# Reshaping a minibinder against a RimJ/RimL N-acetyltransferase

Our target was a RimJ/RimL-family protein N-acetyltransferase from Actinomycetes.

Target sequence: MPDLTAFDQPVGDLVPGWGPRQPTDPPADVAAMEAMVEATLSAPGMETMVLRPLGGTAAGLASFMRIDPGFGQVEVAGVLYARSLQRTRAATEAIHLLARHVFETLGYRRFEWKCDSLNEASRRAARRLGFTYEGRFRQHMVIKGRNRDTDWFSITDGEWPAVRAAHEQWLDPANFDEDGRQRSSLSEAVGGL

Starting binder: MTLFEQYFKKFKKIGDKYDKAEDYVGYNKATDKFIDRAKKALKDYPDDLSKLLFAINIYNNPS

Backbone model:
Amino acid sequence: MPDLTAFDQPVGDLVPGWGPRQPTDPPADVAAMEAMVEATLSAPGMETMVLRPLGGTAAGLASFMRIDPGFGQVEVAGVLYARSLQRTRAATEAIHLLARHVFETLGYRRFEWKCDSLNEASRRAARRLGFTYEGRFRQHMVIKGRNRDTDWFSITDGEWPAVRAAHEQWLDPANFDEDGRQRSSLSEAVGGL
Amino acid sequence: MTLFEQYFKKFKKIGDKYDKAEDYVGYNKATDKFIDRAKKALKDYPDDLSKLLFAINIYNNPS
Repeated sequence: MPDLTAFDQPVGDLVPGWGPRQPTDPPADVAAMEAMVEATLSAPGMETMVLRPLGGTAAGLASFMRIDPGFGQVEVAGVLYARSLQRTRAATEAIHLLARHVFETLGYRRFEWKCDSLNEASRRAARRLGFTYEGRFRQHMVIKGRNRDTDWFSITDGEWPAVRAAHEQWLDPANFDEDGRQRSSLSEAVGGL
Repeated sequence: MTLFEQYFKKFKKIGDKYDKAEDYVGYNKATDKFIDRAKKALKDYPDDLSKLLFAINIYNNPS
């Protein structure tokens, strides 16, 4: 069980992205936050990982969902970054390491990313990470009384060696200057594929 | 438009520019500065500030 006491921040600082498009409302306080994390960690059909930067405290969560060993496929979902991890090299590395586990340790064939079709930032993130758009499930869900169309993205095992190389090229310390700014973008490395 | 709506519209413009450019250092710096200024400007409007900070938190976690 991950260390739940590491989530002692105010709810708004720790759980960005909660809102009308999320299945649940944001927790009201630390105790509610701890209960939500515990419920997520206990949910059937999900395997949740704590994201902890080296030398730091837990700064996020990510889950494997729709785990199918028979077909060798899994979705990454429930990605939740604290502010310190949002839009950082470490956040990209976290998804890279999950993909490596899926393809190289589990030997799976397919790694999925899904998002609300209106979530442009998530769509950009998926394409940046090397996921290929597959389609839109129209009227897929109703969340808090509102329609959700869902966009589906994937990386397949045949694609993974090239996608991994693009991730590794981007993550290389030589790609960053003294201020931590990238010299070339991950989208450029992925787009070369 | 409410103060919440005005400030959130400005936030999105600032953030989207950097996000599309994949300038994450710039994104974090510019949006943190915006949030600090909004907290000061909306000190006397706690309902609008609360809605703004909540909406920003949602927006900053696209997955």

Every structure and outcome here was computed, not measured in an assay.

## The loop and helices facing the target's arginines

Let's begin with Y24->K, at a binder tyrosine that rested against target R87 and R128. If I had to sum up the prediction in a word, it'd be worse. The variant could not be placed reliably, perhaps because lysine brought positive charge beside arginines. The starting binder remained the incumbent, the design we build on until something beats it.

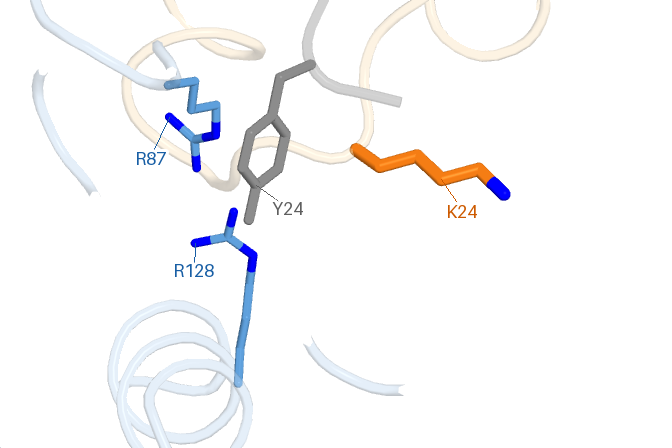
Y24->K on the earlier pose beside target R87 and R128, with the old side chain gray, the new one orange and target residues blue. Here and below, any dashes link polar atoms that lie close in one sampled model; the text follows the consensus of the predictions, so the two can differ.

Next came D19->M + E22->Q. Binder D19 formed salt bridges with target R87 and R124, while E22 paired with target R128 and hydrogen-bonded to Q182 and S187. This variant lost predicted affinity. Its position was uncertain, and removing either negative charge could have been responsible.

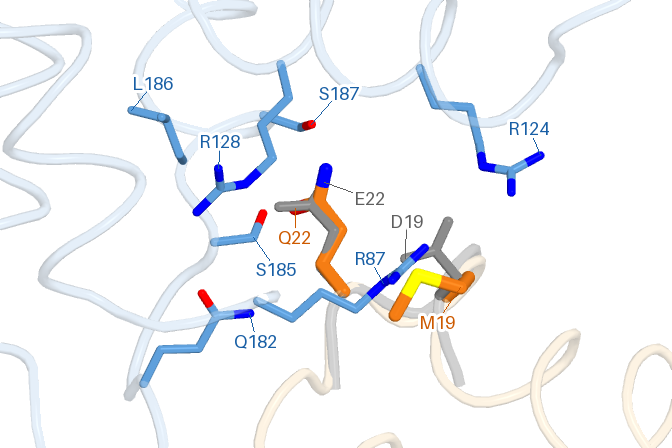
D19->M + E22->Q on the earlier pose, with target R87, R124 and R128.

E22->R + Y27->F changed that same glutamate and a tyrosine lying against target R87. As far as predicted binding went, the pair was detrimental. No dependable pose emerged. I suspect the charge reversal beside target R128, though the lost hydroxyl was not tested separately.

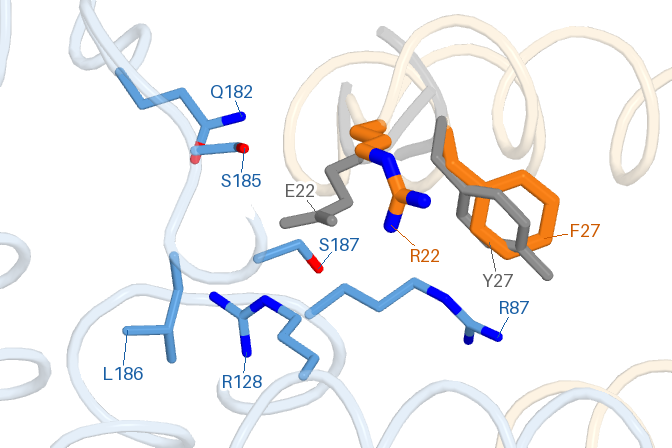
E22->R + Y27->F on the earlier pose, with target R87 and R128.

## The binder's tail and second helix

Y24->F + S63->Q altered the ring beside target R87 and R128, and the terminal serine touching target W113. Placed in the incumbent, these replacements shifted predicted binding favorably, and both were kept. F24 retained its arginine neighbors and added target T88, while Q63 only grazed target G78, V79, N119 and S122. Position 24 apparently needed no hydroxyl, but either replacement could explain the gain.

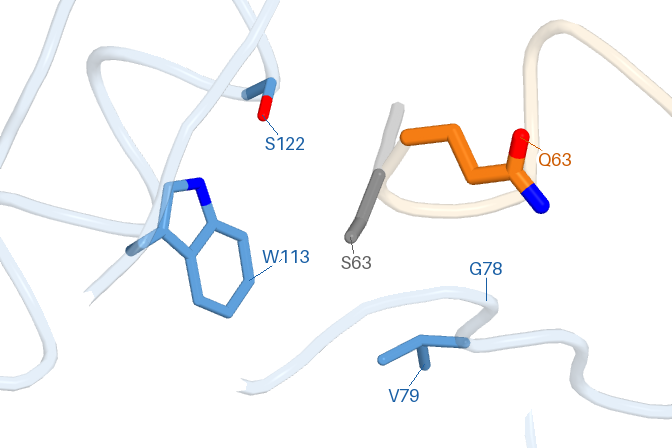
S63->Q with target G78, V79, W113 and S122.

Now consider D16->E + Q63->R, which changed that loosely held glutamine and an aspartate paired with target R124. The calculation suggested poorer binding. R63 gained a salt bridge to target E75, hydrogen bonds to the V76 and K114 backbone, and nearby packing, but E16 held no lasting contact. Perhaps the lost bridge outweighed those additions.

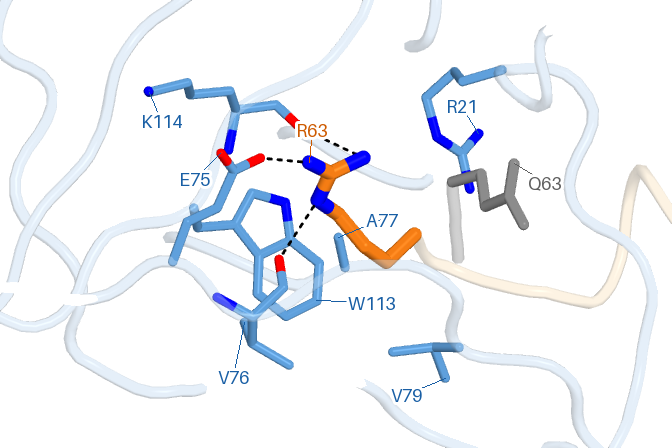
Q63->R with target E75, V76, W113 and K114.

Y27->D + D32->E replaced the ring against target R87 and the aspartate paired with target R83. In this variant, the modelled interaction was greatly weakened, and placement became unreliable. Both new residues were acidic, so I infer that ring packing or side-chain length mattered beyond charge.

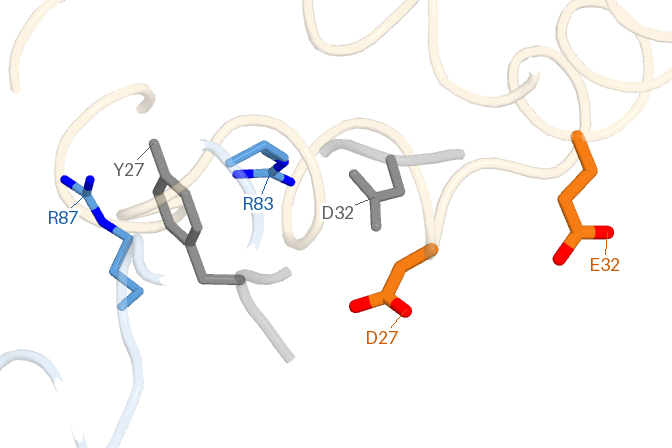
Y27->D + D32->E on the earlier pose, with target R83 and R87.

E22->N + T31->Y changed the glutamate paired with target R128 and a threonine hydrogen-bonded to target R83. My short summary of the prediction would be much worse. Without a trustworthy pose, lost charge and crowding by tyrosine both remained plausible causes.

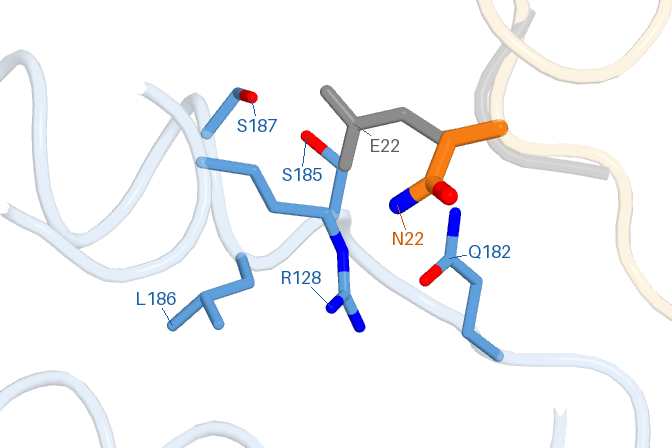
E22->N on the earlier pose, with target R128, Q182 and S187.

## The third helix and its neighbors

N57->F replaced an asparagine that only brushed target Q86. This variant gained predicted affinity and became the incumbent. The ring settled against target W18, M33 and L80, while its backbone hydrogen-bonded to Q86. Elsewhere, the binder picked up contacts with target D25, P26 and A32. Here we can credit a single replacement, probably because it covered a hydrophobic patch that asparagine had left unused.

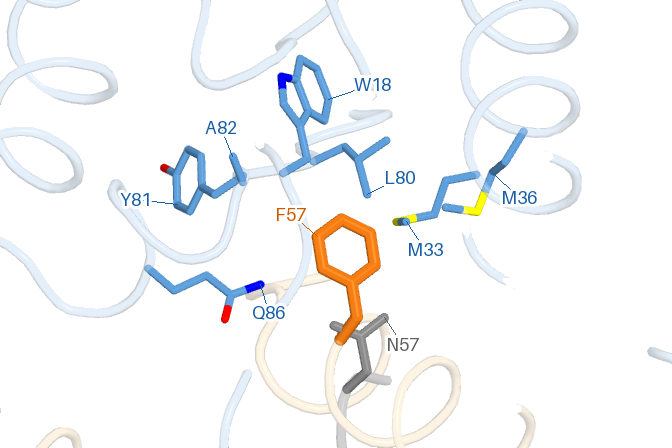
N57->F with target W18, M33, L80 and Q86.

Then came D32->N + N61->Q. Binder D32 paired with target R83, while N61 touched target L80 and Y81 and hydrogen-bonded to the latter's backbone. For predicted binding, the pair was about neutral, and the incumbent stayed. N32 hydrogen-bonded to target R83 and Q61 kept the asparagine's contacts, which may explain the tolerance.

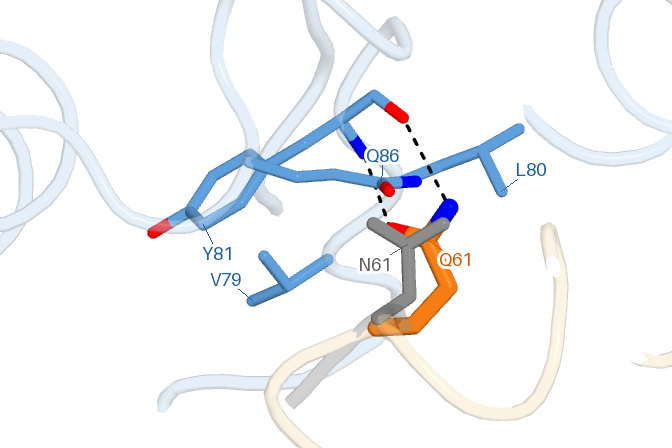
N61->Q with target V79, L80, Y81 and Q86.

K29->W + S50->M replaced a lysine with no regular partner and a serine that touched target P26 and hydrogen-bonded to D29. Put into the incumbent, they shifted predicted binding sharply for the worse. No convincing pose remained; added bulk at either site, or the lost hydrogen bond, might have been the cause.

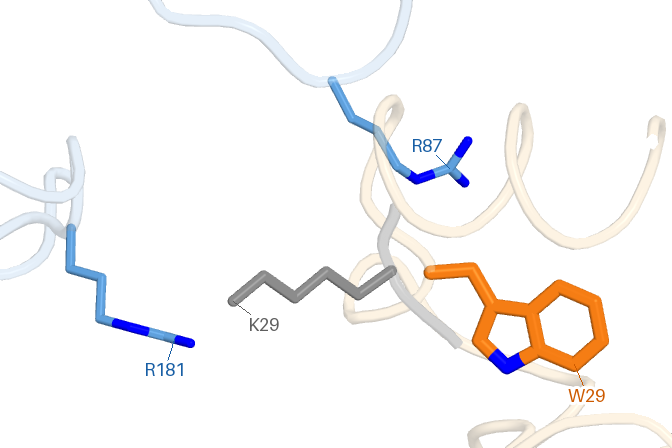
K29->W on the earlier pose, with target R87 and R181.

In K20->R + I58->E, the original lysine leaned on target R124 and the isoleucine on target M36. Modelling suggested poorer binding. R20 put like charge close to target R124, while E58 formed a salt bridge with target R21 in a shifted pose that lost contacts with target D25, P26 and A32. Repulsion or lost hydrophobic packing may have outweighed the new bridge.

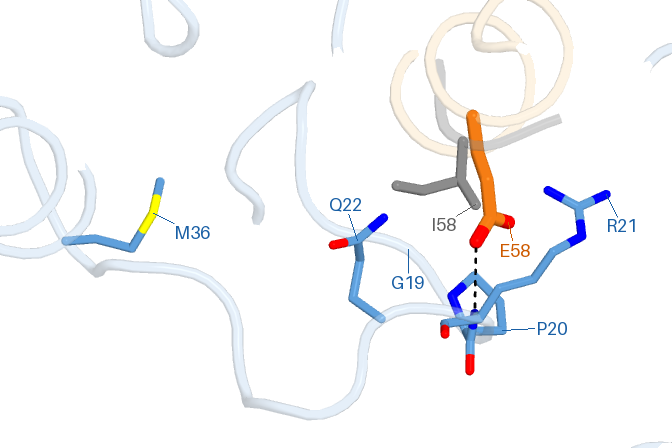
I58->E with target G19, P20, R21 and M36.

S50->N + N61->L revisited the serine bonded to target D29 and the asparagine bonded to the target's Y81 backbone. Here the predicted interaction was severely weakened. The binder shifted, N50 had no stable partner, and L61 kept only the packing against target L80. Since glutamine had been tolerated at 61, I suspect the lost hydrogen bonds, though I can't apportion the damage.

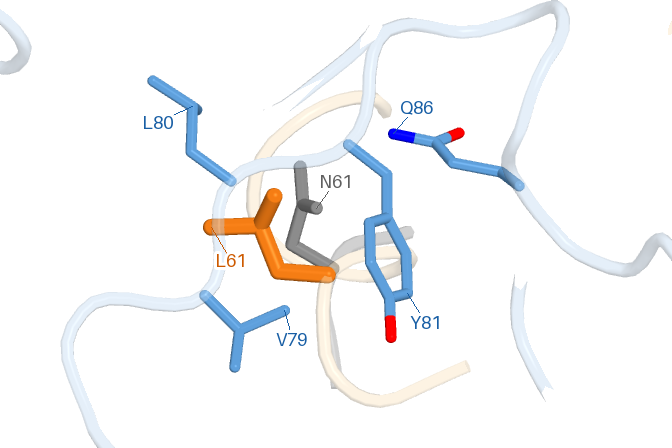
N61->L with target V79, L80, Y81 and Q86.

## The acidic loop

E22->K + D23->S replaced the acids paired with target R128 and R181, respectively. Summed up briefly, the prediction was far worse. The binder found no reliable placement, plausibly because neither salt bridge could form. Every variant that replaced E22 had fared poorly, although each carried a second replacement.

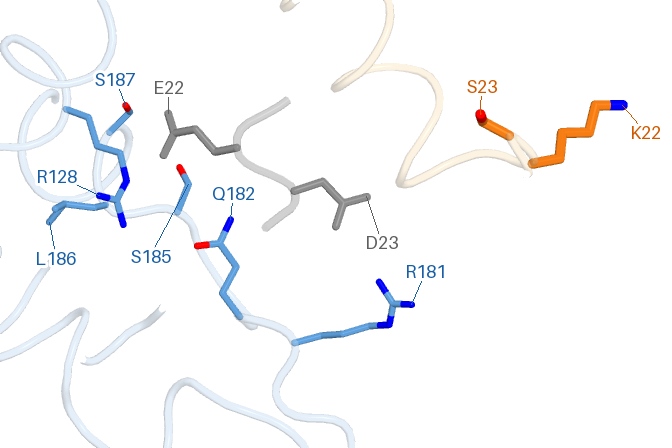
E22->K + D23->S on the earlier pose, with target R128 and R181.

## The helical face and the tail

I58->M + N60->S changed the isoleucine against target M36 and an asparagine hydrogen-bonded to target Q86 and R87. This variant gained computed affinity and took over as incumbent. M58 reached target L80 as well as M36, while S60 kept the backbone hydrogen bond to target R87. Flexible methionine may have fitted the hydrophobic patch better, or the smaller serine may have eased the fit.

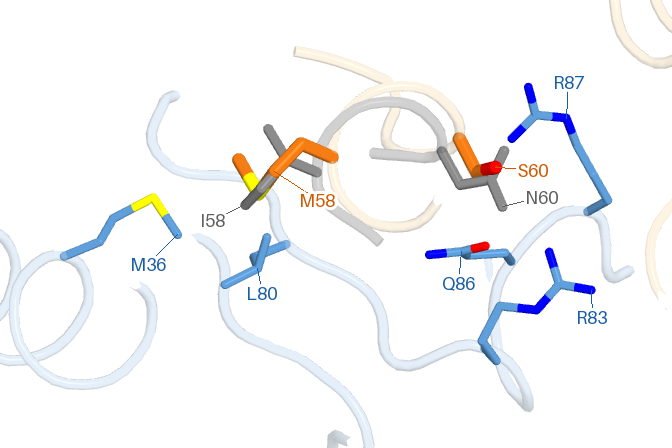
I58->M + N60->S with target M36, L80, Q86 and R87.

D47->E + D48->E lengthened two acids, neither in steady contact with the target. As far as modelled binding went, this was beneficial, and both were carried forward. The glutamates made no lasting contact either, although binder N28 and T31 gained contacts with target R83. The effect may have been indirect, since glutamate favors helices more than aspartate does, but the contacts did not settle it.

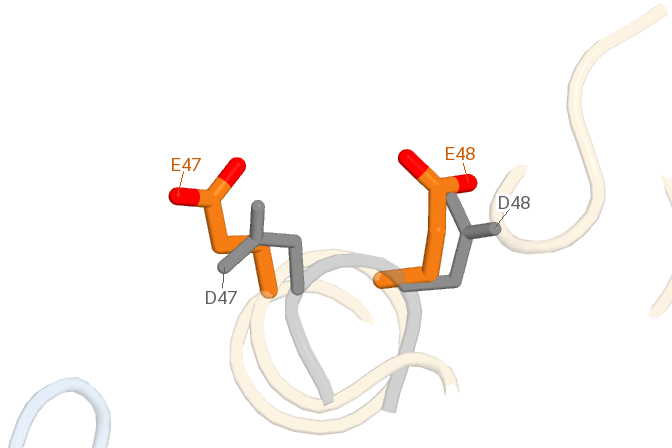
D47->E + D48->E, with no target residue near enough to draw.

Now take N28->F + P62->K. Binder N28 hydrogen-bonded to target R83 and the backbone of Q86 and R87; P62 nestled against target V79, Y81 and W113, its backbone bonding to S122. In the incumbent, this pair moved predicted binding strongly in the unfavorable direction. No credible pose emerged, perhaps because phenylalanine lacked the hydrogen-bonding amide or lysine lacked proline's compact rigidity.

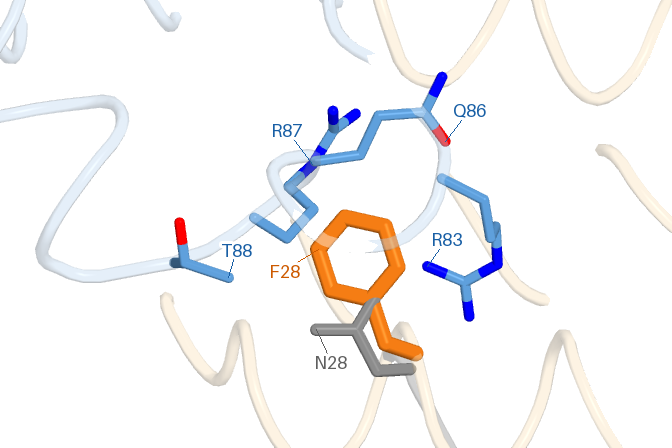
N28->F on the earlier pose, with target R83, Q86, R87 and T88.

Q63->P replaced a glutamine that by now touched target V79 and W113 and hydrogen-bonded to the backbone of V76, G78 and V79. The calculation suggested essentially unchanged binding, so the incumbent stood. Proline lay against target Y81, A91 and W113, with a backbone hydrogen bond to R128. One set of contacts seemingly compensated for another.

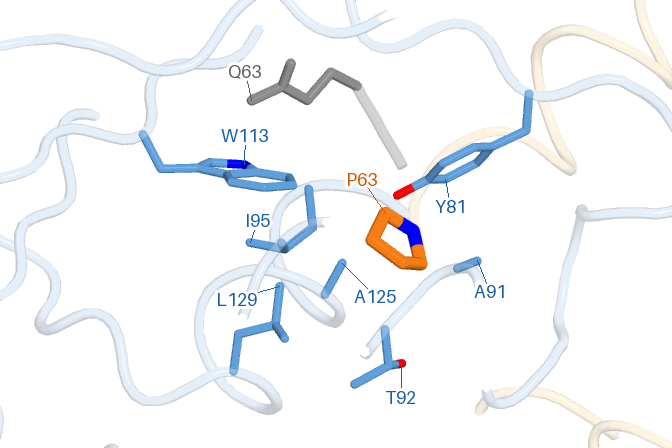
Q63->P, with the old binder laid onto the new pose beside target Y81, A91 and W113.

## What this target wants

The best design carried Y24->F + D47->E + D48->E + N57->F + I58->M + N60->S + S63->Q. It had a confidently modelled interface and was predicted to bind far better than the start.

Its sequence: MTLFEQYFKKFKKIGDKYDKAEDFVGYNKATDKFIDRAKKALKDYPEELSKLLFAIFMYSNPQ

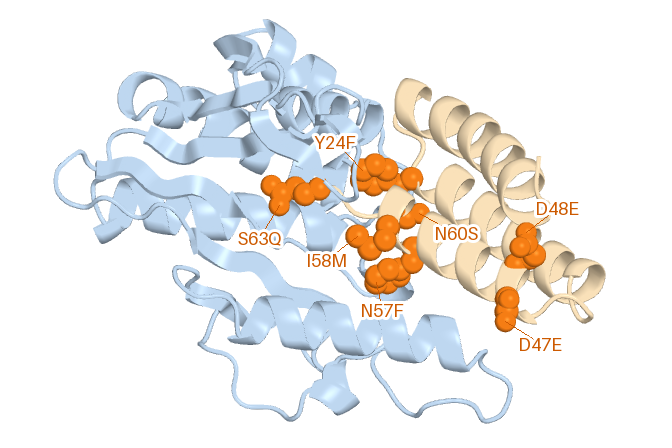
The whole final complex, with the target pale blue, the binder pale orange and side chains that differ from the start as orange spheres.

So what did the predictions favor? Facing the target's arginines, they favored acids at binder positions 16, 19, 22 and 23, with aromatic rings at 24 and 27. Against the target's M33, M36 and L80 patch, they favored hydrophobic side chains: phenylalanine at binder position 57, the clearest single gain, and methionine at 58, which arrived alongside serine at 60.

They also favored hydrogen-bonding side chains at binder positions 28, 32, 50 and 61, proline at 62, and glutamates at 47 and 48, while 63 accepted glutamine or proline. They disfavored added positive charge beside the arginines, an acid at 58, and bulky replacements for small hydrogen-bonding residues. Most of these preferences came from paired replacements, so treat the individual assignments as inferences.